# An antibody Fv against a Falsirhodobacter DUF982 protein

The starting design was an antibody Fv modelled against the helices and C-terminal loop of a DUF982 domain-containing protein from Falsirhodobacter.

Target sequence: MSAWIKPIVFDHGPAGTAVSYESTDDALAALNGDWPTRSGRDYLSAKSMCEAAVKGRECHSRARDAFLFAAEEVGLFPRF

Starting design: VH: EVQLVESGGGLVQPGGSLRLSCAASGFTFSSYPMTWVRQAPGKGLEWVSVINNNGQTYYADSVKGRFTISRHNSKNTLFLQMNSLRAEDTAVYYCARVESGMRMGVWGQGTTVTVSS VL: DIQMTQSPSSLSASVGDRVTITCRASQSIYDRLNWYQQKPGKAPKLLIFAADDLDTGAPSRFSGSGSGTDFTLTISSLQPEDFATYYCQQTYDFLQLTFGQGTKLEIK

Backbone model:
């Protein structure tokens, strides 16, 4: 079960629209998609942590934190 | 080249109001979150408020309900409206640009607010 | 709020000394920790972010280490311009950013 208790919402969709991340799978899809970097330390950590959590080798709350750090690394800040 | 310049500080009585401005230059202002940090005389740094690049705001508990952070992106200006001022709000107020990794990489020189009878 | 406690509150050292300053968080903040330097009458200056990444404007004699709750700023060979107050700042809870109380580094 990869669903997060508290979603993360960014305004980085088309025309600045809100995108809600509700699970580790959502985060992994974003990291595997058009993420702004492929070489950032926090990006690489988030990818590794999210993959481990999906495989049951890490808790999803740590994967969520790692994803948030990867977003901060590229100047992406969540809604309140 | 990148600069932040605060203004609007001064002497004000308890219960009064004051509006601080921070003029930004040398960068694309609308792309960065901006923050206010204050320092009481002889004391350490205290975060006050942040506004992200999409206009969402967050406040320290000590100023919630009394202070309002805002930005005017076309004028490259950050604001802090301070209402119901108290003696403990006496400080130098710095604006800062928030950069990737949540670091405050560019600071202004500060403007002094004194709340005294 | 995440409380940040610096140690020591002040210290005296000589030019050329190796200096360490510590910062403890009240809960794990992973590596979400910045260090700032502030000289009297001046704005703070960023030295280190993400616990151990040196800012491009900071001299290479500064280094950071730690993760979780315990963090260290090290100055490998103290210079005259390094006498200042140093602040740590947690960035894990970016909705309630907090600074340590500061460490004043003095001559002797």
């Amino acid at each position: 079960m990869s669903a997060w208790i508290k979603p993360i919402v960014f305004d980085h969709g088309p025309a600045g629209t809100a995108v809600s991340y509700e699970s580790t799978d959502d985060a992994l899809a974003a990291l595997n998609g058009d993420w702004p970097t492929r070489s950032g330390r926090d990006y690489l950590s988030a990818k590794s942590m999210c993959e481990a959590a999906v495989k049951g080798r890490e808790c999803h709350s740590r994967a969520r934190d790692a994803f948030l750090f990867a977003a901060e690394e590229v100047g992406l800040f969540p809604r309140f | 080249e990148v600069q932040l310049v605060e203004s609007g500080g001064g002497l004000v009585q308890p219960g009064g109001s004051l509006r601080l401005s921070c003029a930004a230059s040398g960068f694309t202002f609308s792309s960065y979150p901006m923050t206010w940090v204050r320092q009481a005389p002889g004391k350490g740094l205290e975060w006050v408020s942040v506004i992200n690049n999409n206009g969402q705001t967050y406040y320290a508990d000590s100023v919630k309900g009394r202070f309002t952070i805002s930005r005017h992106n076309s004028k490259n200006t950050l604001f802090l409206q301070m209402n119901s001022l108290r003696a403990e709000d006496t400080a130098v107020y710095y604006c800062a640009r928030v950069e990737s990794g949540m670091r405050m990489g560019v600071w202004g020189q500060g403007t002094t607010v004194t709340v005294s009878s | 709020d995440i409380q940040m406690t610096q140690s020591p509150s002040s210290l005296s050292a000589s030019v050329g000394d190796r200096v360490t300053i510590t910062c403890r968080a009240s809960q794990s903040i992973y590596d979400r920790l910045n260090w700032y330097q502030q000289k009297p009458g001046k704005a703070p200056k960023l030295l280190i972010f993400a616990a151990d990444d040196l800012d491009t404007g900071a001299p290479s004699r500064f280094s950071g280490s730690g993760s979780g709750t315990d963090f260290t700023l090290t100055i490998s060979s103290l210079q005259p311009e390094d006498f200042a107050t140093y602040y740590c700042q947690q960035t894990y809870d970016f909705l309630q950013l907090t600074f340590g109380q500061g460490t004043k580094l003095e001559i002797k």

Residues are numbered sequentially along each chain; binder residues carry VH or VL, and all others belong to the target. Every structure and binding effect was computed, and none was measured.

VL lay against the helices. VL Y30 and VL Y92 hydrogen-bonded to target D65 and rested on F69, VL R32 formed salt bridges with D42 and E72, and VL D31, VL D52 and VL D53 paired with R41. CDR-H3 met target E72 and E73. Along the target's terminal loop, VH P33, VH V98 and VH M102 surrounded F77, while CDR-H2 and CDR-L3 held P78 to F80.

## CDR-H3, CDR-L1 and the charged helical surface

Round 1 introduced VH G101R, and predicted binding was improved. The backbone hydrogen bond to target E72 persisted, and the new side chain lay against E73, although near the like-charged R41. VH V50, VH N52 and VL F94 also gained contact with target F80. The added packing may have outweighed the repulsion. This variant became the working design, the base for further substitutions.

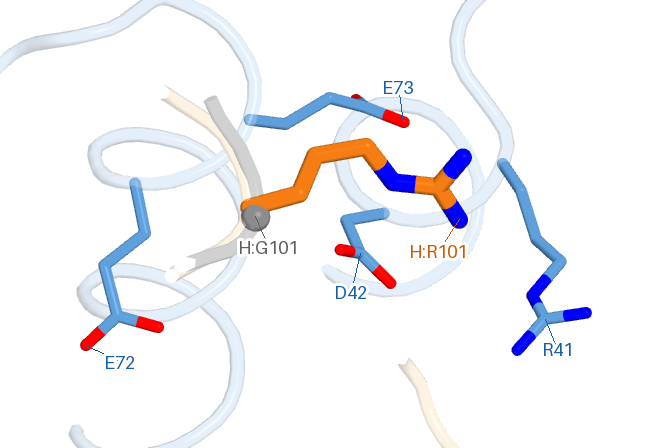
VH G101R beside target R41, D42, E72 and E73, with the old side chain gray, the new one orange and target residues blue. Dashes in these pictures mark polar contacts in a single prediction; some don't hold up in repeat predictions, and the text doesn't count them.

Round 2 combined VH P33V with VL R32E, VL D52N and VL L95F, and predicted affinity was far lower. No reliable pose emerged, and the set was dropped. Placing a glutamate where VL R32 had paired with target D42 and E72 plausibly caused repulsion, but that substitution was not tested alone.

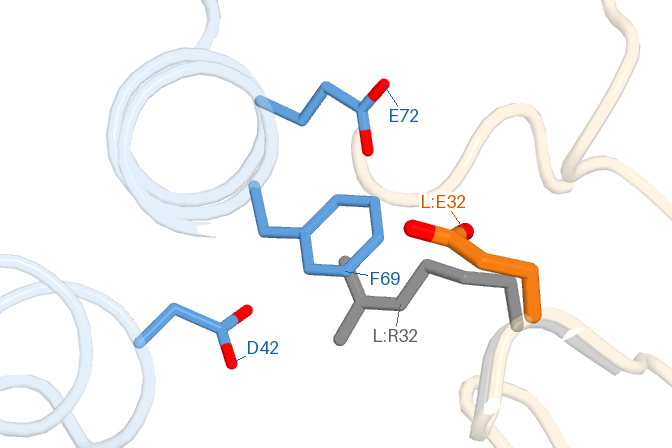
VL R32E, laid onto the earlier pose, with target D42, F69 and E72.

In round 3, VL R32K with VL F94Y gave a poorer predicted binder, which was not kept. The lysine retained target D42 and F69 but lost the salt bridge to E72, perhaps because it lacks arginine's broad charged group. VL Y94 added a hydrogen bond to the target P78 backbone, while VH M102 lost F77 and VL Y30 stopped packing against D65.

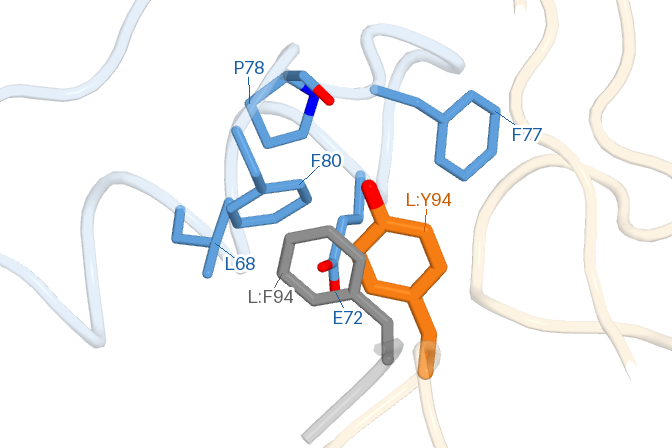
VL F94Y among target L68, E72, F77, P78 and F80.

## CDR-H2 and the terminal loop

Round 4 tested VH N53Q, which was expected to hurt binding and was set aside. The asparagine had no stable target contact, whereas the longer glutamine hydrogen-bonded to the G75 backbone. VH R101 gained a salt bridge to target D42, and VH V50 lost F80. These contacts did not clearly explain the decline.

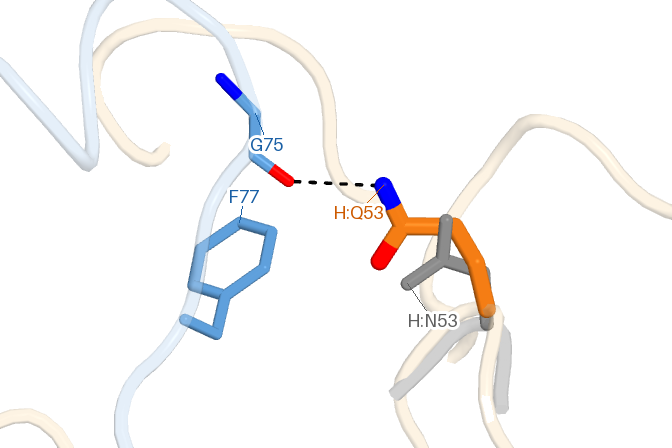
VH N53Q near target G75 and F77, with the old binder laid onto the new pose.

With VH N52L in round 5, predicted binding was essentially unchanged. The leucine lay against target F77, where the asparagine had met F80. VH R101 gained a salt bridge to D42, but VH N54 lost its hydrogen bond to D11, VH V50 left F80 and VH V98 left F77. Gains and losses apparently balanced, and the asparagine stayed.

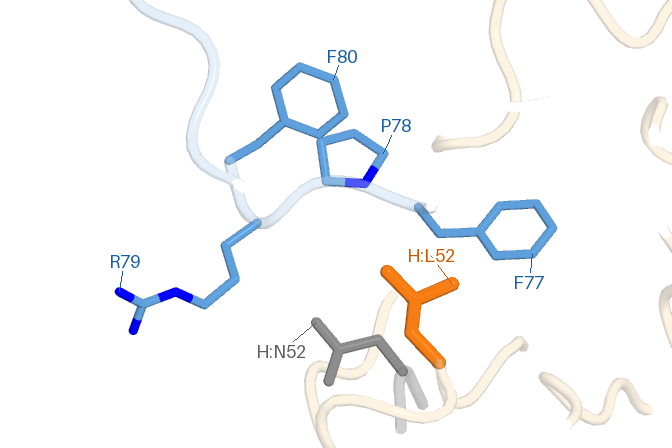
VH N52L alongside target F77, P78, R79 and F80.

## The helical face from D65 to E73

Round 6 paired VL R32Y with VL F94Y; predicted binding was much weaker, and the pair was discarded. The complex could not be modelled with confidence. This variant differed from that of round 3 only at VL position 32 and fared worse, suggesting that a positive charge there suited target D42 better than a neutral ring.

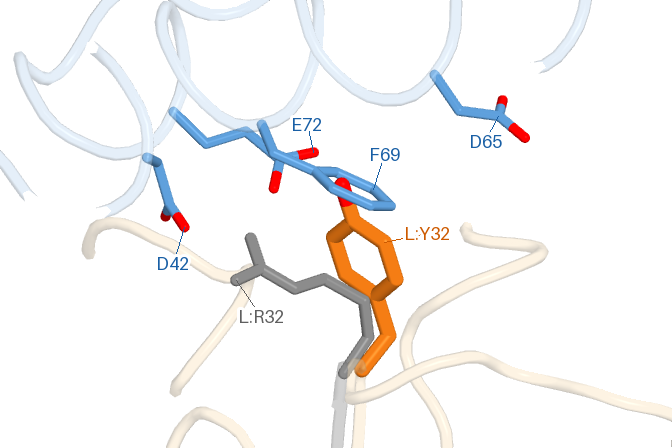
VL R32Y, laid onto the earlier pose, with target D42, D65, F69 and E72.

Round 7 made the single substitution VL Y30S, and predicted affinity was far lower, with no dependable pose. The tyrosine had hydrogen-bonded to target D65 and covered both D65 and F69. Serine keeps a hydroxyl but has neither the ring nor the reach, so a large side chain probably mattered here. The tyrosine was retained.

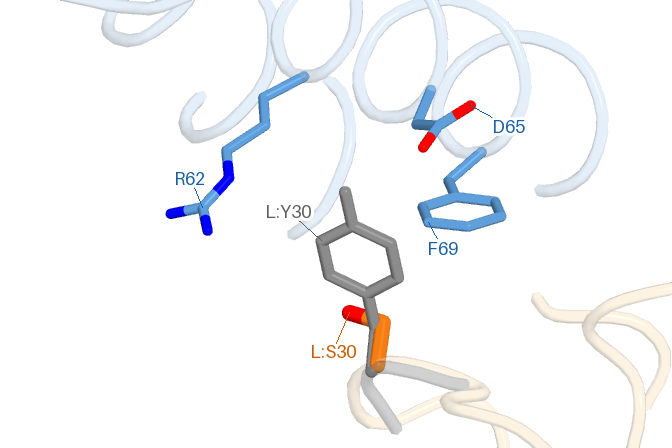
VL Y30S with target R62, D65 and F69.

VH E99W and VH R101Y, in round 8, were expected to hurt binding severely and were not adopted. VH E99 had only grazed target F77, while VH R101 had engaged E72 and E73. Two bulky rings may have crowded or reshaped CDR-H3, but the variant's placement was too uncertain to show this.

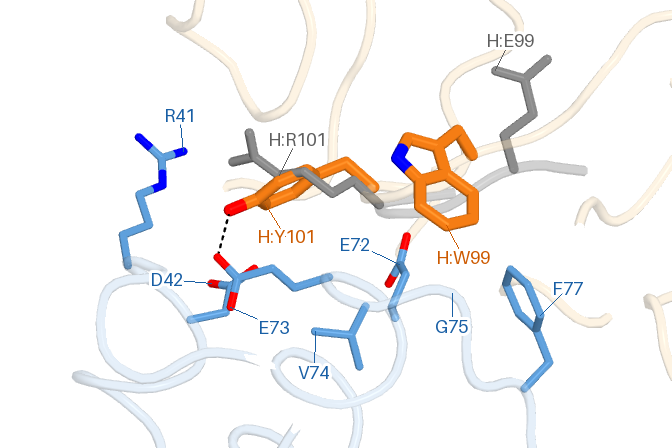
VH R101Y and VH E99W near target R41, D42, E72, E73 and F77.

Round 9 brought together VH Q56N, VH S100G, VL Y30S and VL F94L, and predicted binding was greatly reduced. VL S30 lost target D65 and scarcely reached F69. The shorter VH N56 exchanged R79 and F80 for a hydrogen bond to D11, VH position 100 remained marginal, and VL L94 lay against P78 and F80. Given round 7, the serine in VL could account for much of the loss. None of the set was kept.

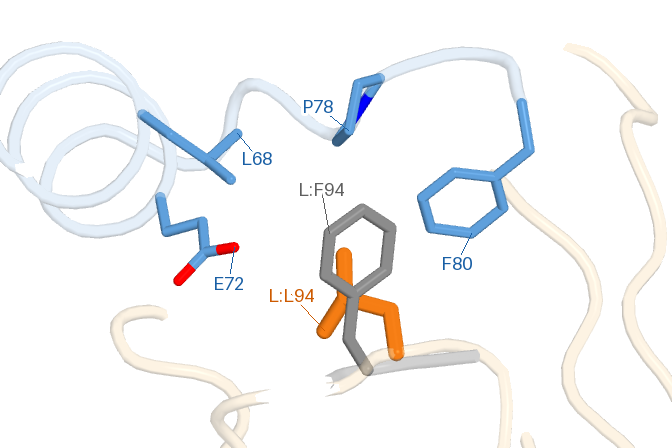
VL F94L with target L68, E72, P78 and F80.

## CDR-L3 and CDR-H2 around F77 and F80

In round 10, VH N52W and VL L95M produced weaker predicted binding and were rejected. VH W52 met target F77 instead of F80, VL M95 only brushed F80, and VH V50 lost it. New hydrogen bonds from VH N54 and VH Q56 to the target backbone evidently did not compensate. A similar switch to F77 had been neutral in round 5, so tryptophan's bulk or the loss of VL L95 packing was a likelier cause.

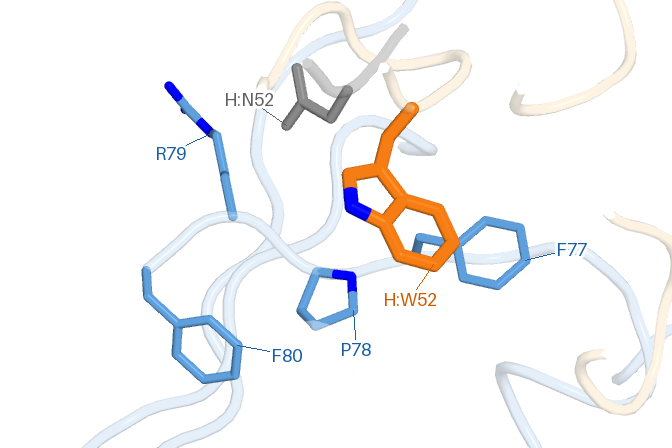
VH N52W beside target F77, P78, R79 and F80.

Round 11 tested VL F94W, and predicted affinity was about the same. The tryptophan kept target F80, reached F77 and donated a hydrogen bond to E72, while VH Y58 bonded to the F80 backbone. In exchange, VH V50 and VH N52 lost F80, and VH V98 lost F77. The larger ring seemed merely to redistribute contacts and was not carried forward.

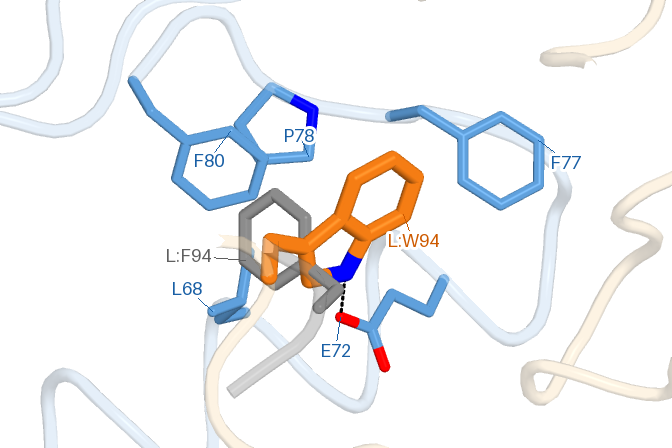
VL F94W among target L68, E72, F77, P78 and F80.

Round 12 combined VH Y58F, VL D53R, VL Y92V and VL L95F, giving a far poorer predicted binder that could not be placed reliably. Valine removed the ring and hydroxyl with which VL Y92 had engaged target D65 and F69, and VL R53 put a positive charge at a site near R41. The other substitutions altered side chains that had touched F80. Any of these could have contributed, and the working design stood.

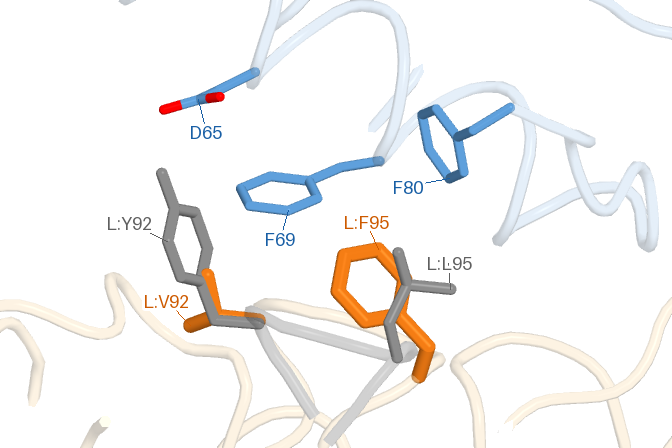
VL Y92V and VL L95F with target D65, F69 and F80.

## CDR-L1 and the surface around F69

With VL Y30W and VL F94L in round 13, predicted affinity was higher. VL W30 gave up the hydrogen bond to target D65 but spread across M49, R62 and A66 as well as D65 and F69. VL L94 left F80 and only skimmed E72 and P78. The broad indole surface was the more plausible source of the gain, although it was not isolated. Both substitutions entered the working design.

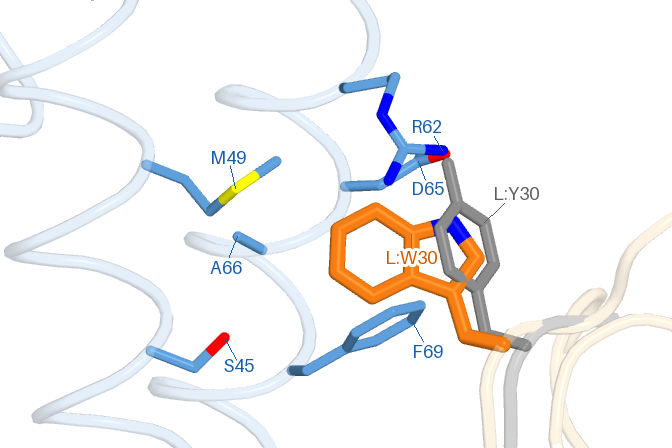
VL Y30W with target M49, R62, D65, A66 and F69.

Round 14 made the reversions VH R101G and VL W30Y, and predicted binding was reduced. Glycine kept the backbone hydrogen bond to target E72 but lost E73, the tyrosine rested on F69 alone, and VH V98 lost F77. Less packing at both sites probably explained the result, and neither reversion was kept.

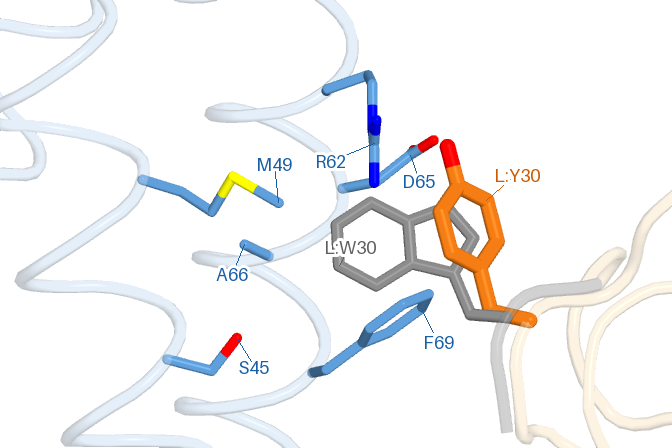
VL W30Y with target S45, M49, R62, D65, A66 and F69.

## CDR-H1 and the other loops from F69 to F77

VH P33K, alone in round 15, was expected to hurt binding greatly and was dropped. Lysine touched target F77 as proline had, but found no acidic partner. VH V50 and VH N52 lost F80, and VH N52 lost its hydrogen bond to the P78 backbone, although VH V50 and VH Y58 gained F77. An unpaired charge in this nonpolar setting may have been costly.

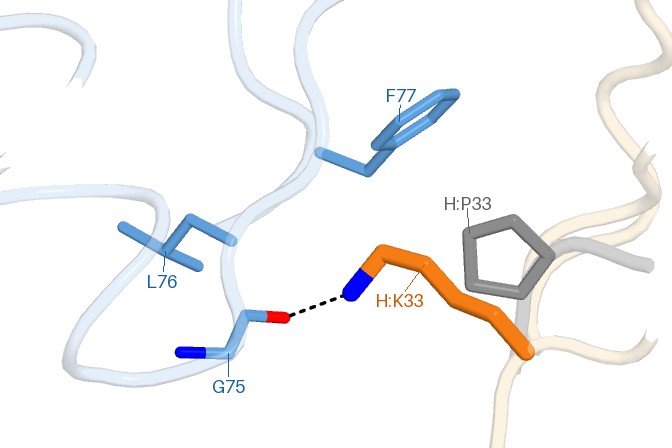
VH P33K near target G75, L76 and F77.

Round 16 introduced VH P33Y, VH N54Q, VH V98R and VL Y92S, and predicted binding was much weaker. VH Y33 added hydrogen bonds to the target backbone at F77 and P78. However, VH Q54 no longer hydrogen-bonded to D11, VH R98 and VH M102 lost F77, and VL S92 lost D65 and most of its contact with F69. These losses presumably dominated, and the set was discarded.

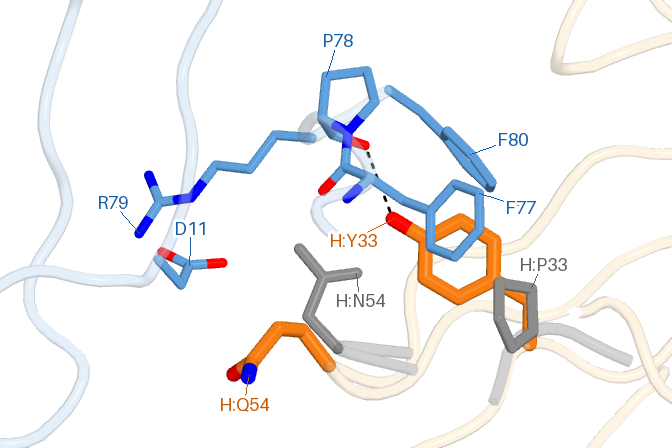
VH P33Y and VH N54Q with target D11, F77, P78, R79 and F80.

In round 17, VH P33K, VH N53Q, VH R101V and VL L94F together gave a better predicted binder, which became the working design. The pose shifted, and VH K33 now formed a salt bridge with target E72 and a hydrogen bond to its backbone while still touching F77. VL F94 settled among L68, F69, E72, F77 and P78, and VH V50 and VH N52 moved from F80 to F77. VH V101 still hydrogen-bonded to E72 through its backbone, without a positive charge beside R41, and VH Q53 only grazed V74 and G75.

VH P33K and VH N53Q had each lowered predicted affinity alone. The new pose may have accommodated the lysine by pairing its charge, but no single substitution could be credited.

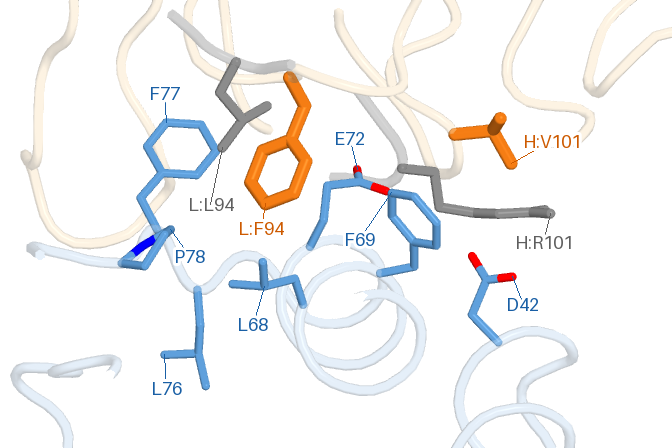
VL L94F and VH R101V with target D42, L68, F69, E72, F77 and P78.

Round 18 paired VH G105D with VL W30Y, leaving predicted binding about unchanged. Neither residue at VH position 105 made stable target contact. VL Y30 lost target M49 and A66 but kept R62, D65 and F69 and regained the D65 hydrogen bond, which may have offset its smaller surface. The pair was not adopted.

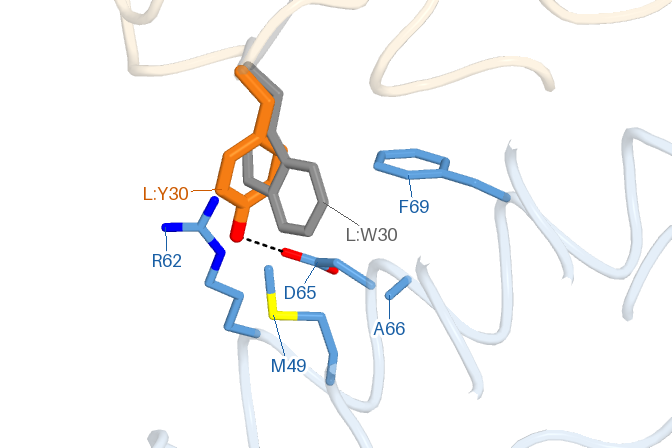
VL W30Y beside target M49, R62, D65, A66 and F69.

## The interface as a whole

The best design overall came from round 17 and was a far better predicted binder than the start, with a confidently modelled interface. It differed from the start by VH P33K, VH N53Q, VH G101V and VL Y30W.

Final design: VH: EVQLVESGGGLVQPGGSLRLSCAASGFTFSSYKMTWVRQAPGKGLEWVSVINQNGQTYYADSVKGRFTISRHNSKNTLFLQMNSLRAEDTAVYYCARVESVMRMGVWGQGTTVTVSS VL: DIQMTQSPSSLSASVGDRVTITCRASQSIWDRLNWYQQKPGKAPKLLIFAADDLDTGAPSRFSGSGSGTDFTLTISSLQPEDFATYYCQQTYDFLQLTFGQGTKLEIK

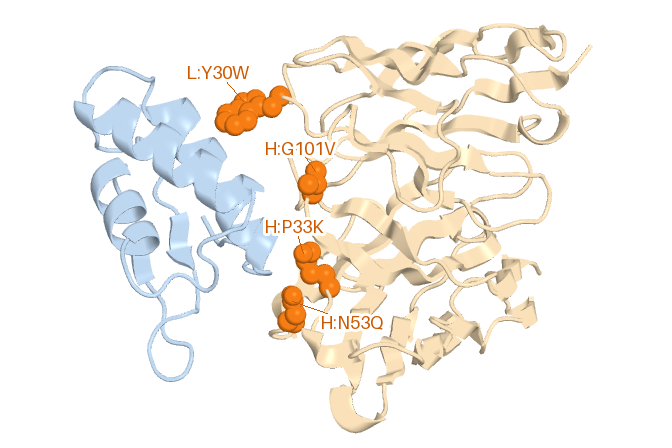
The final complex, with the target pale blue, the binder pale orange and side chains that differ from the start as orange spheres.

On the target's helices, the predictions favored aromatic cover for D65 and F69: tryptophan or tyrosine at VL 30, and tyrosine at VL 92, although the latter was replaced only in combinations. They also favored complementary charges, with arginine at VL 32 facing target D42, while the aspartates retained at VL 31 and VL 53 faced R41.

At the terminal loop, the favored arrangement enclosed target F77 with VH K33, VH V50, VH N52, VH Q56, VH Y58, VH M102, VL F94 and VL L95, and added hydrogen bonds from CDR-H2 to the target backbone. VH 101 held target E72 through its own backbone, whether glycine, arginine or valine. Lysine at VH 33 was favored only in the combination where it paired with E72.

The predictions disfavored serine at VL 30 and an unpaired lysine beside target F77. Less directly, they argued against acidic or aromatic residues at VL 32, small residues at VL 92, and bulky rings at both VH 99 and VH 101. An extra hydrogen bond was not enough to raise predicted affinity when packing was lost elsewhere.